Researcher: The surface this nanobody covers is mostly helical, with loop residues at its edges. It belongs to a putative pterin-4-alpha-carbinolamine dehydratase from Cyanophyceae.

The target sequence is: MSELLSEASIKEKISSLTDWDKIGTSLRRTKKLENFVEAIAFVNKLVEPAEVANHHPDISISYNKVTINLTTHDAGGLTQKDFDLAKVISQIE

The starting nanobody is: QVQLQESGGGLVQAGGSLRLSCAVSGITVSTNEMYWYRQAPGKQRELVAIIKRSGRTHYADSAKGRFTISRDNTKNTVYLQMDNLKPEDTAVYYCNAFIGFTDYWGQGTQVTVSS

The two are predicted to dock like this:
Amino acid sequence: MSELLSEASIKEKISSLTDWDKIGTSLRRTKKLENFVEAIAFVNKLVEPAEVANHHPDISISYNKVTINLTTHDAGGLTQKDFDLAKVISQIE
Amino acid sequence: QVQLQESGGGLVQAGGSLRLSCAVSGITVSTNEMYWYRQAPGKQRELVAIIKRSGRTHYADSAKGRFTISRDNTKNTVYLQMDNLKPEDTAVYYCNAFIGFTDYWGQGTQVTVSS
Repeated sequence: MSELLSEASIKEKISSLTDWDKIGTSLRRTKKLENFVEAIAFVNKLVEPAEVANHHPDISISYNKVTINLTTHDAGGLTQKDFDLAKVISQIE
Repeated sequence: QVQLQESGGGLVQAGGSLRLSCAVSGITVSTNEMYWYRQAPGKQRELVAIIKRSGRTHYADSAKGRFTISRDNTKNTVYLQMDNLKPEDTAVYYCNAFIGFTDYWGQGTQVTVSS
């Protein structure tokens, strides 16, 4: 069962996520790649960690920019699942 | 199997310096993000520094300008150089890697800063 994190816990955990912002009840990251081909390649690298975690981000692509949004919908906010996946995604590339 | 072993802690007077080492096996420090954390008695463990795969570094506010994380790829070792130490830096320092949704921690090394 996914448990909502307290604001104190979120503040502590986000300190190790240097590429992510907290936007409302979500974690958001936008990564700029060299071109569209590289943007798609990066998105494909997200598949395995999302499947392993059984936790899937919202992903959008605008030419060479990939925006990743993470939240736990069933919990109505951020849980440890969001931070674990964000941390794995931060290590890709 | 992944193993992390910290060393270099000890007793030092305020204003002094220490260099912590983290000997790593089972993974390569140059291809993984490596972390230093610390935990003072009765307090929550907190991030100190990150060295990314690219070699870029990041520091907690409490460490900026005083601490330096680095690595030696030939020795597969991560370092934390701590300068201008303060009593507030007294803690057990942990080396950490987060790989495949698993945290790997060393056993920690005690740093004690006397006034």

Numbering is sequential along each chain, with no antibody scheme. How do the two meet?

Modeller: Every structure and binding effect here is computed, with no measurement behind it. In the binder's CDR3, Phe101 covers a largely nonpolar target patch of Pro49, Val52, Ala53, Asp84, Leu85 and Val88. Binder Phe98 lies against target Asp84, Lys87 and Val88, and its backbone hydrogen-bonds to Gln91.

In CDR2, Ile50 rests on target Ser16 and His58 on Thr18. Binder Lys52 hydrogen-bonds to Thr18 and forms a salt bridge with Asp19, while Arg53 bonds to the backbone of target Gln91. Tyr35 in CDR1 meets target Lys87, and framework Leu47 lies across target Ser15 and Ser16.

Researcher: Each candidate mutates the binder and is compared with the incumbent, the best design so far. What does Arg53Tyr/Phe98Tyr/Phe101Ile do?

Modeller: Predicted binding is reduced. The candidate cannot be placed reliably on the target, so its new contacts are unknown. Isoleucine may cover the nonpolar patch less fully than a flat ring, and Tyr53 may miss arginine's bond to target Gln91.

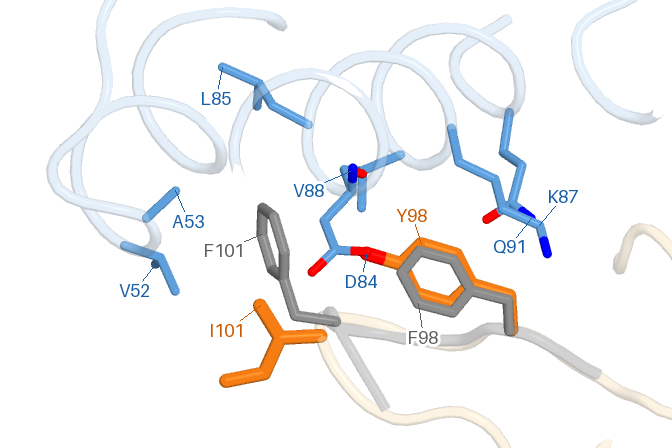
Phe101Ile/Phe98Tyr laid onto the incumbent's pose, with old side chains gray, new ones orange, and target residues including Val52, Lys87 and Val88 blue. Throughout, dashed lines are the polar contacts of just the one model drawn; a bond that most other predictions lack is treated as absent in the text.

Researcher: And Ile50Leu/Phe98Tyr/Phe101Tyr?

Modeller: It is a poorer predicted binder, with no dependable pose. Both CDR3 rings remain but gain hydroxyls, which could be costly to bury near target Leu85 and Val88. The effect of Leu50 cannot be separated from theirs.

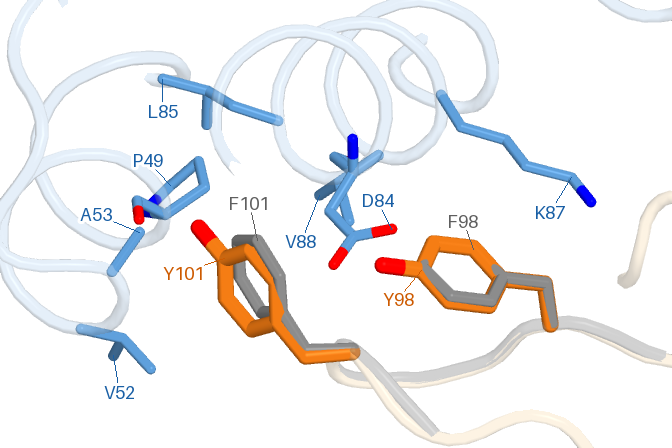
Phe101Tyr/Phe98Tyr overlaid on the incumbent's pose beside target Leu85, Lys87 and Val88.

Researcher: What about Ile50Asn/Arg53Lys/Phe98Val?

Modeller: The predicted effect is negative, and the docking is uncertain. Asparagine makes the contact with target Ser16 polar, lysine offers fewer hydrogen-bond donors than arginine, and valine has less reach toward target Lys87 than phenylalanine. Any of these might contribute.

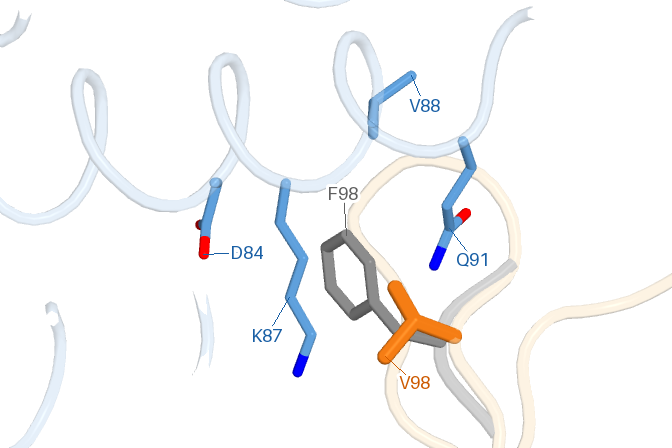
Phe98Val on the incumbent's pose, with target Asp84, Lys87, Val88 and Gln91.

Researcher: How does Phe98Val/Phe101Trp fare?

Modeller: The pair is predicted to be deleterious. One CDR3 side chain shrinks and the other grows where both originally meet target Asp84 and Val88. Without a trustworthy pose, I cannot tell lost packing from crowding.

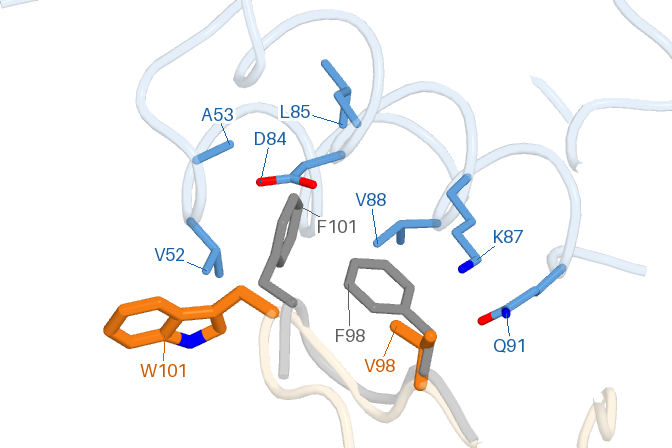
Phe101Trp/Phe98Val superimposed on the incumbent near target Val52, Asp84 and Val88.

Researcher: Next is Arg53Ser/Phe98Asp/Phe101Met.

Modeller: Predicted binding is reduced, and no clear placement emerges. Asp98 would bring a negative charge near target Asp84, Met101 removes the ring from the nonpolar patch, and Ser53 is probably too short to reach target Gln91. The starting design remains the incumbent.

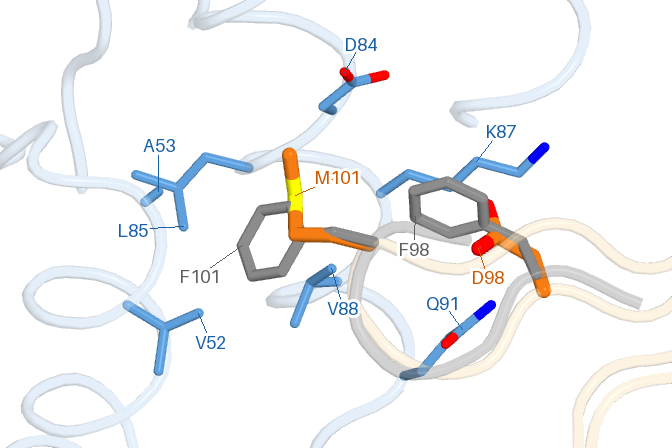
Phe101Met/Phe98Asp laid onto the incumbent's pose by target Asp84, Leu85 and Val88.

Researcher: What happens with Thr28Ser/Phe101Trp/Asp103Glu?

Modeller: Predicted binding is improved, and all three mutations carry forward. Trp101 covers the same target residues as phenylalanine, plausibly more fully with its larger ring system. Position 28 in CDR1 has no lasting contact before or after, and position 103 in CDR3 still only grazes target Lys87.

Elsewhere in the binder, Arg53 gains packing against target Gln91, and Gly100 gains a backbone hydrogen bond to it. Tyr35 shifts from target Lys87 to Ser16, and Phe98 loses target Val88. Tryptophan is a plausible contributor, but it is not isolated, and it brings no net gain when paired with Val98.

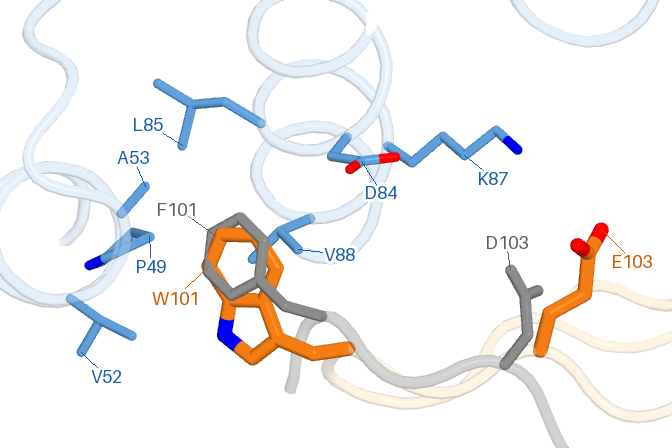
Phe101Trp/Asp103Glu with target Pro49, Val52, Leu85, Lys87 and Val88.

Researcher: From that incumbent, what does Ile50Phe/Arg53Ile give?

Modeller: A strongly negative predicted effect, with the pose unresolved. The incumbent's Arg53 bonds to the backbones of target Ser90 and Gln91 and pairs with Glu93, none of which an isoleucine side chain can do. Phe50 may also crowd target Ser16.

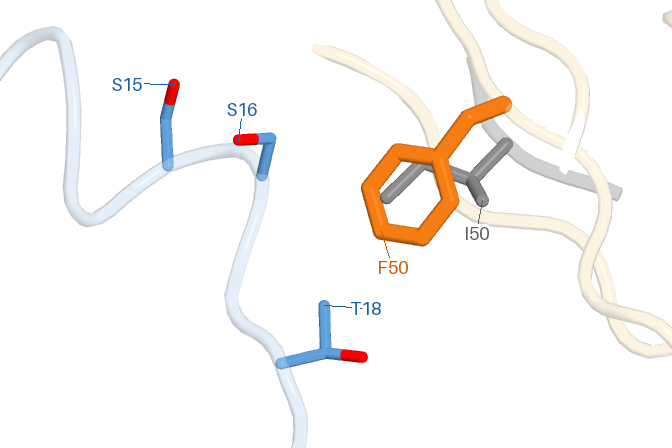
Ile50Phe beside target Ser15, Ser16 and Thr18.

Researcher: And Ile50Leu/Arg53Tyr/Trp101Tyr?

Modeller: This is a much poorer predicted binder, and its contacts cannot be assigned. Tyr53 lacks the charge that pairs with target Glu93, while Tyr101 offers the nonpolar patch a smaller ring tipped with a hydroxyl. Either could matter, and Leu50's role stays unknown.

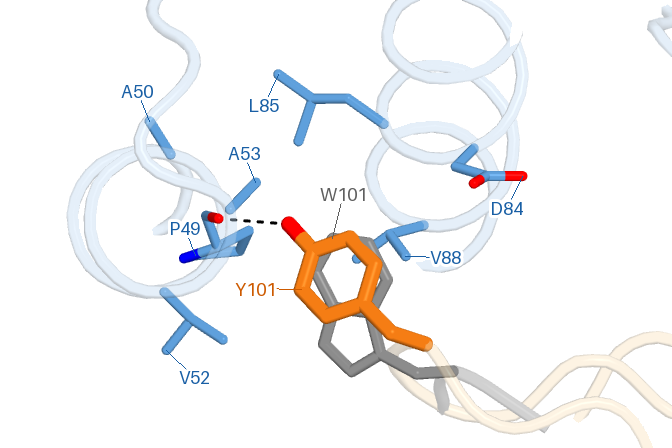
Trp101Tyr among target Pro49, Val52, Ala53, Leu85 and Val88.

Researcher: How about Phe98Glu/Trp101Tyr?

Modeller: Predicted binding is sharply reduced. Glutamate could in principle pair with target Lys87, but no reliable structure supports that. I suspect the cost lies in losing the ring against that lysine, shrinking the ring at binder position 101, or both.

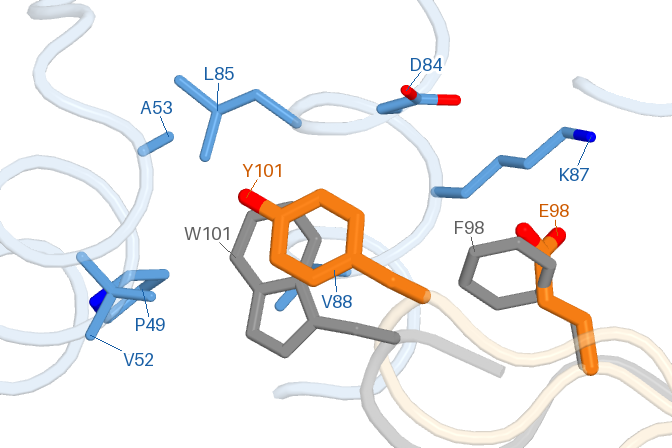
Trp101Tyr/Phe98Glu overlaid on the incumbent near target Asp84, Lys87 and Val88.

Researcher: What is the prediction for Tyr35His/Lys52Tyr/His58Tyr?

Modeller: The combination is predicted to be highly deleterious, and it has no settled pose. It alters the partners of target Ser16, Thr18 and Asp19 together. Neutral Tyr52 cannot keep the salt bridge to Asp19, which is one likely cost.

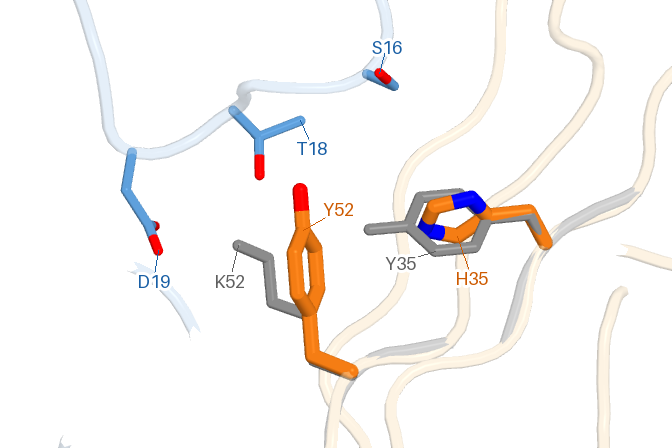
Lys52Tyr/Tyr35His on the incumbent's pose, with target Ser16, Thr18 and Asp19.

Researcher: What of Ile99Leu/Glu103Pro, both in CDR3?

Modeller: Predicted binding is greatly reduced. The original residues only brush target Gln91 and Lys87, respectively, and the new placement is uncertain, so contacts do not explain this. Proline restricts the backbone and removes an amide hydrogen, which might distort the loop carrying Trp101.

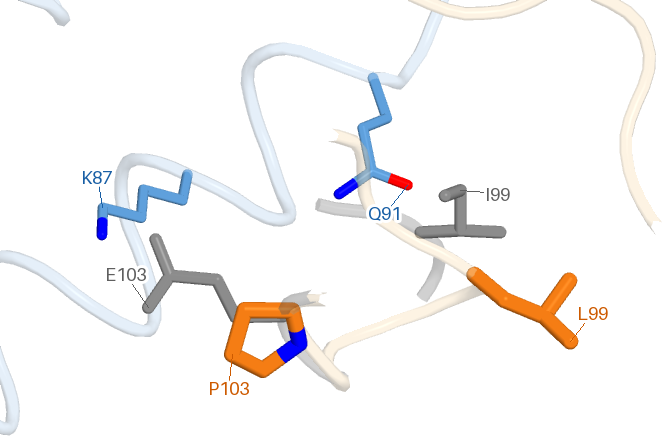
Glu103Pro/Ile99Leu superimposed on the incumbent beside target Lys87 and Gln91.

Researcher: And Lys52Pro/Ile99Met?

Modeller: The predicted effect is strongly negative, with no dependable docking. Proline cannot reproduce lysine's bonds to target Thr18 and Asp19, and it may bend CDR2. Met99 replaces a residue with only a marginal contact, though it could still affect CDR3.

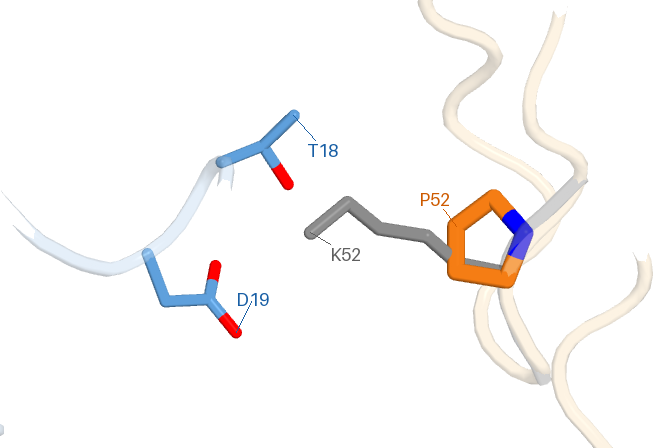
Lys52Pro laid onto the incumbent's pose by target Thr18 and Asp19.

Researcher: How does Tyr35Phe/Ile50Pro/His58Glu compare?

Modeller: It is a far poorer predicted binder, whose position on the target is unclear. Pro50 could disrupt the strand facing target Ser16, and Glu58 exchanges the ring on Thr18 for an acid that Asp19 might repel. The loss of Tyr35's hydroxyl cannot be judged separately.

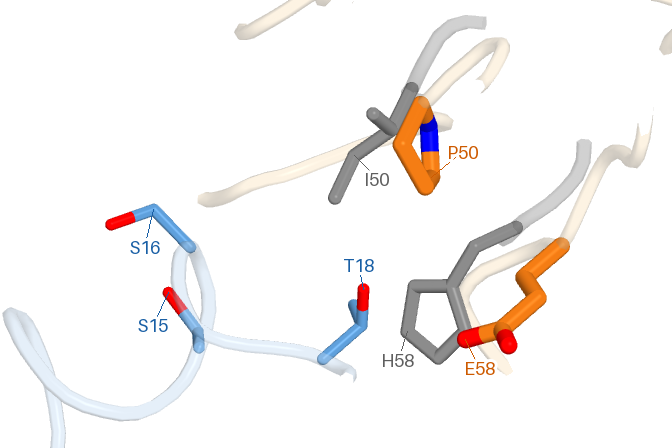
Ile50Pro/His58Glu with target Ser15, Ser16 and Thr18.

Researcher: Consider Ile50Tyr/Lys52Tyr/Phe98Asp.

Modeller: Predicted binding is severely reduced. Lacking a reliable pose, I can only infer the causes: added bulk at target Ser16, a missing salt bridge to Asp19, and no ring against Lys87.

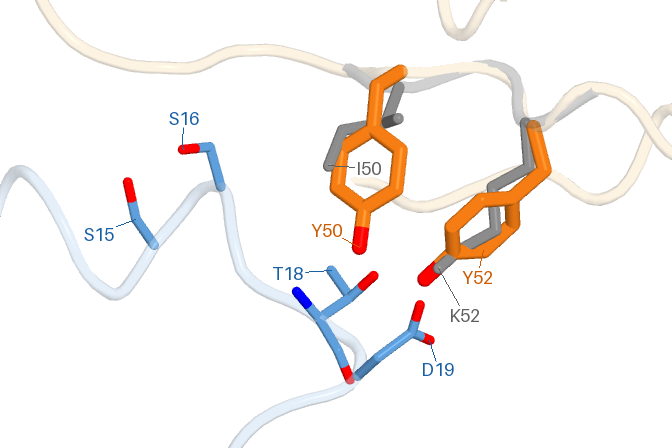
Lys52Tyr/Ile50Tyr overlaid on the incumbent near target Ser16, Thr18 and Asp19.

Researcher: What does Lys52His/Glu103Gln do?

Modeller: These mutations are predicted to be strongly deleterious, and the geometry is unresolved. Histidine is shorter than lysine and mostly neutral, so it probably serves target Asp19 poorly. Gln103 also removes a negative charge near target Lys87.

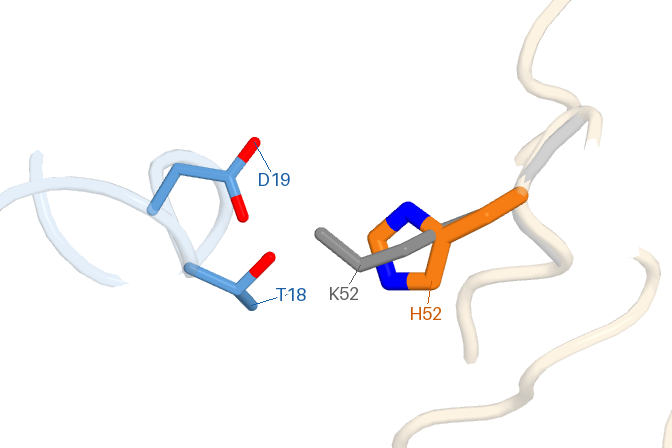
Lys52His on the incumbent's pose beside target Thr18 and Asp19.

Researcher: And Tyr35Gln/Ile50Leu?

Modeller: Predicted binding is greatly improved, making this the incumbent. Leu50 rests on target Ser16 as isoleucine does, while Gln35 only skims that serine, where tyrosine lies firmly against it. These contacts do not explain so large a gain. A slimmer polar residue beside a differently branched aliphatic one may let the binder seat more comfortably. Leu50 also appears in two poorer candidates, both carrying Tyr101, so the credit belongs to the pair.

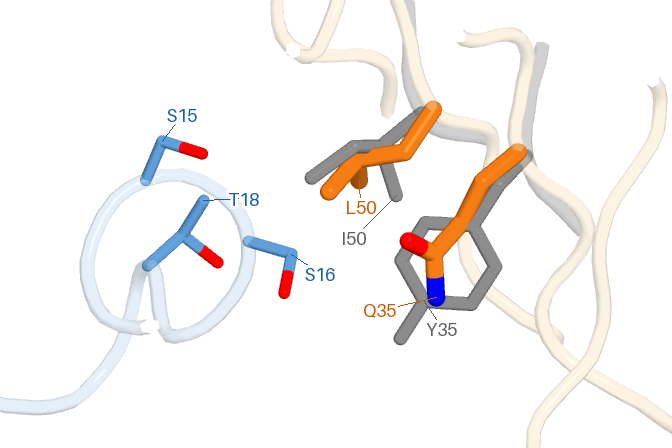
Ile50Leu/Tyr35Gln beside target Ser15, Ser16 and Thr18.

Researcher: With those two retained, what about Glu33Thr/Trp101Leu?

Modeller: The predicted effect is large and negative, and the candidate cannot be positioned with confidence. Glu33 in CDR1 makes only glancing contact with target Ser16, whereas Trp101 spans the nonpolar patch. Leucine is hydrophobic but may be too small to cover it.

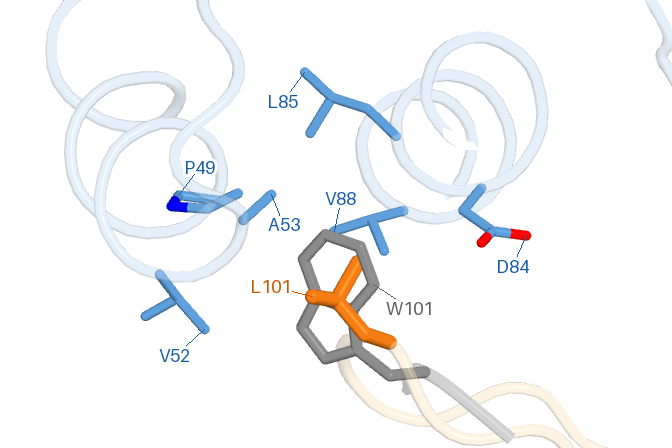
Trp101Leu among target Pro49, Val52, Ala53, Leu85 and Val88.

Researcher: How does Glu33Asp/Arg53Leu fare?

Modeller: It is a much poorer predicted binder. Neither new residue keeps a stable contact, so arginine's bond to the backbone of target Gln91 disappears. Binder Lys52 also loses its hydrogen bond to Thr18. Phe98 regains target Val88, but that apparently does not offset the lost polar contacts.

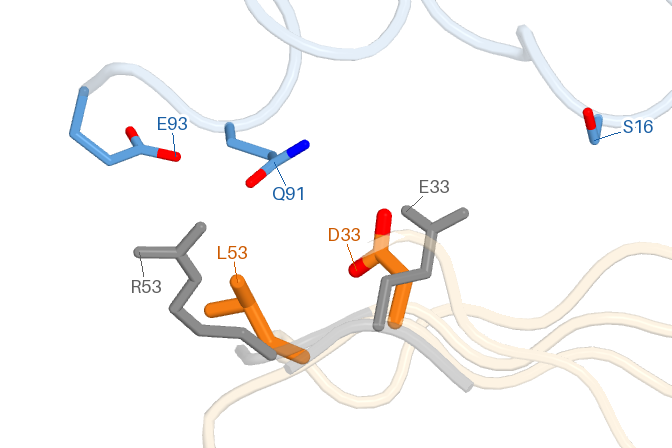
Arg53Leu/Glu33Asp with target Ser16, Gln91 and Glu93.

Researcher: What happens with Phe98Arg/Gly100Lys?

Modeller: Predicted binding is greatly reduced. Arg98 bonds to the backbone of target Ser16, replacing phenylalanine's packing against Lys87, while Lys100 keeps the backbone bond to Gln91. Binder Lys52 picks up target Ser90 and Glu93, and binder Ser54 also bonds to Glu93. However, Leu47 loses target Ser15, Leu50 loses Ser16, and Arg53 loses its bond to Gln91. This suggests a shifted binder whose new hydrogen bonds do not repay the lost contacts.

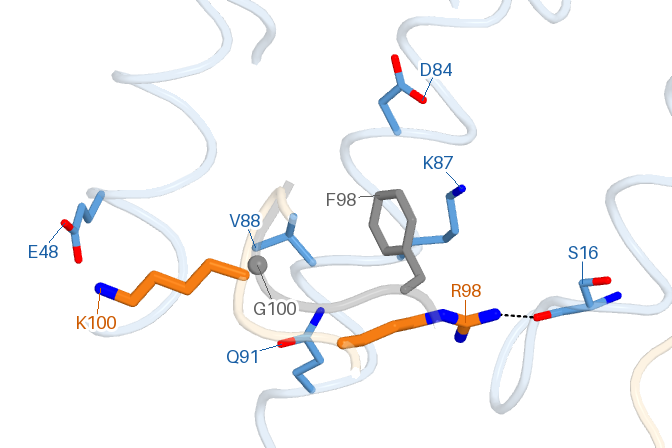
Phe98Arg/Gly100Lys with target Ser16, Asp84, Lys87 and Gln91.

Researcher: Which design comes out best overall?

Modeller: The one carrying Thr28Ser/Tyr35Gln/Ile50Leu/Phe101Trp/Asp103Glu. It is a far better predicted binder than the start, although confidence in its modelled interface is moderate.

Its sequence is: QVQLQESGGGLVQAGGSLRLSCAVSGISVSTNEMQWYRQAPGKQRELVALIKRSGRTHYADSAKGRFTISRDNTKNTVYLQMDNLKPEDTAVYYCNAFIGWTEYWGQGTQVTVSS

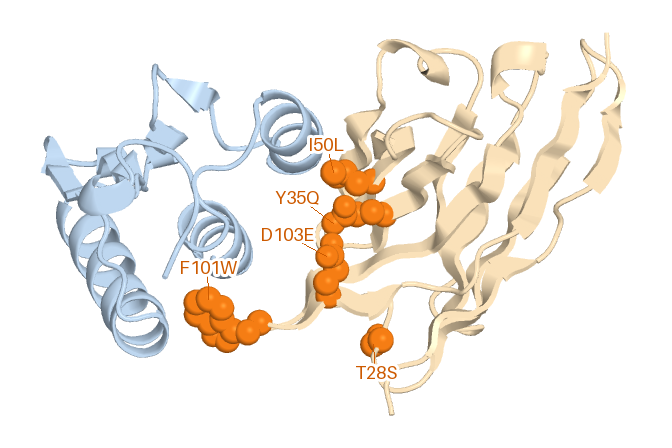
The whole final complex, with the target pale blue, the binder pale orange, and side chains that differ from the start as orange spheres.

Researcher: So what does this target want from a binder?

Modeller: The predictions favor a broad aromatic side chain at binder position 101, here tryptophan, over the target patch around Val52, Leu85 and Val88. Next to it, they favor Phe98 against target Lys87, which also forms a salt bridge with binder Glu103 in the final model. The backbone of Gly100 holds target Gln91.

In CDR2, they favor long, positively charged hydrogen-bond donors: Lys52 for target Thr18 and Asp19, and Arg53 for the Gln91 backbone. His58 rests on Thr18, and aliphatic Leu50 together with polar Gln35 suits the surface at target Ser16. The framework contributes too, though no candidate varies these contacts: Tyr37 bonds to target Ser16, Gln44 meets Ala8, Arg45 pairs with Glu12, and Leu47 covers Ser15 and Ser16.

The predictions disfavor combinations that replace binder Lys52, Arg53 or Phe98, shrink Trp101, put an aromatic ring at position 50, or introduce proline at 50, 52 or 103. Every candidate changes several residues, so each preference at a single position remains an inference.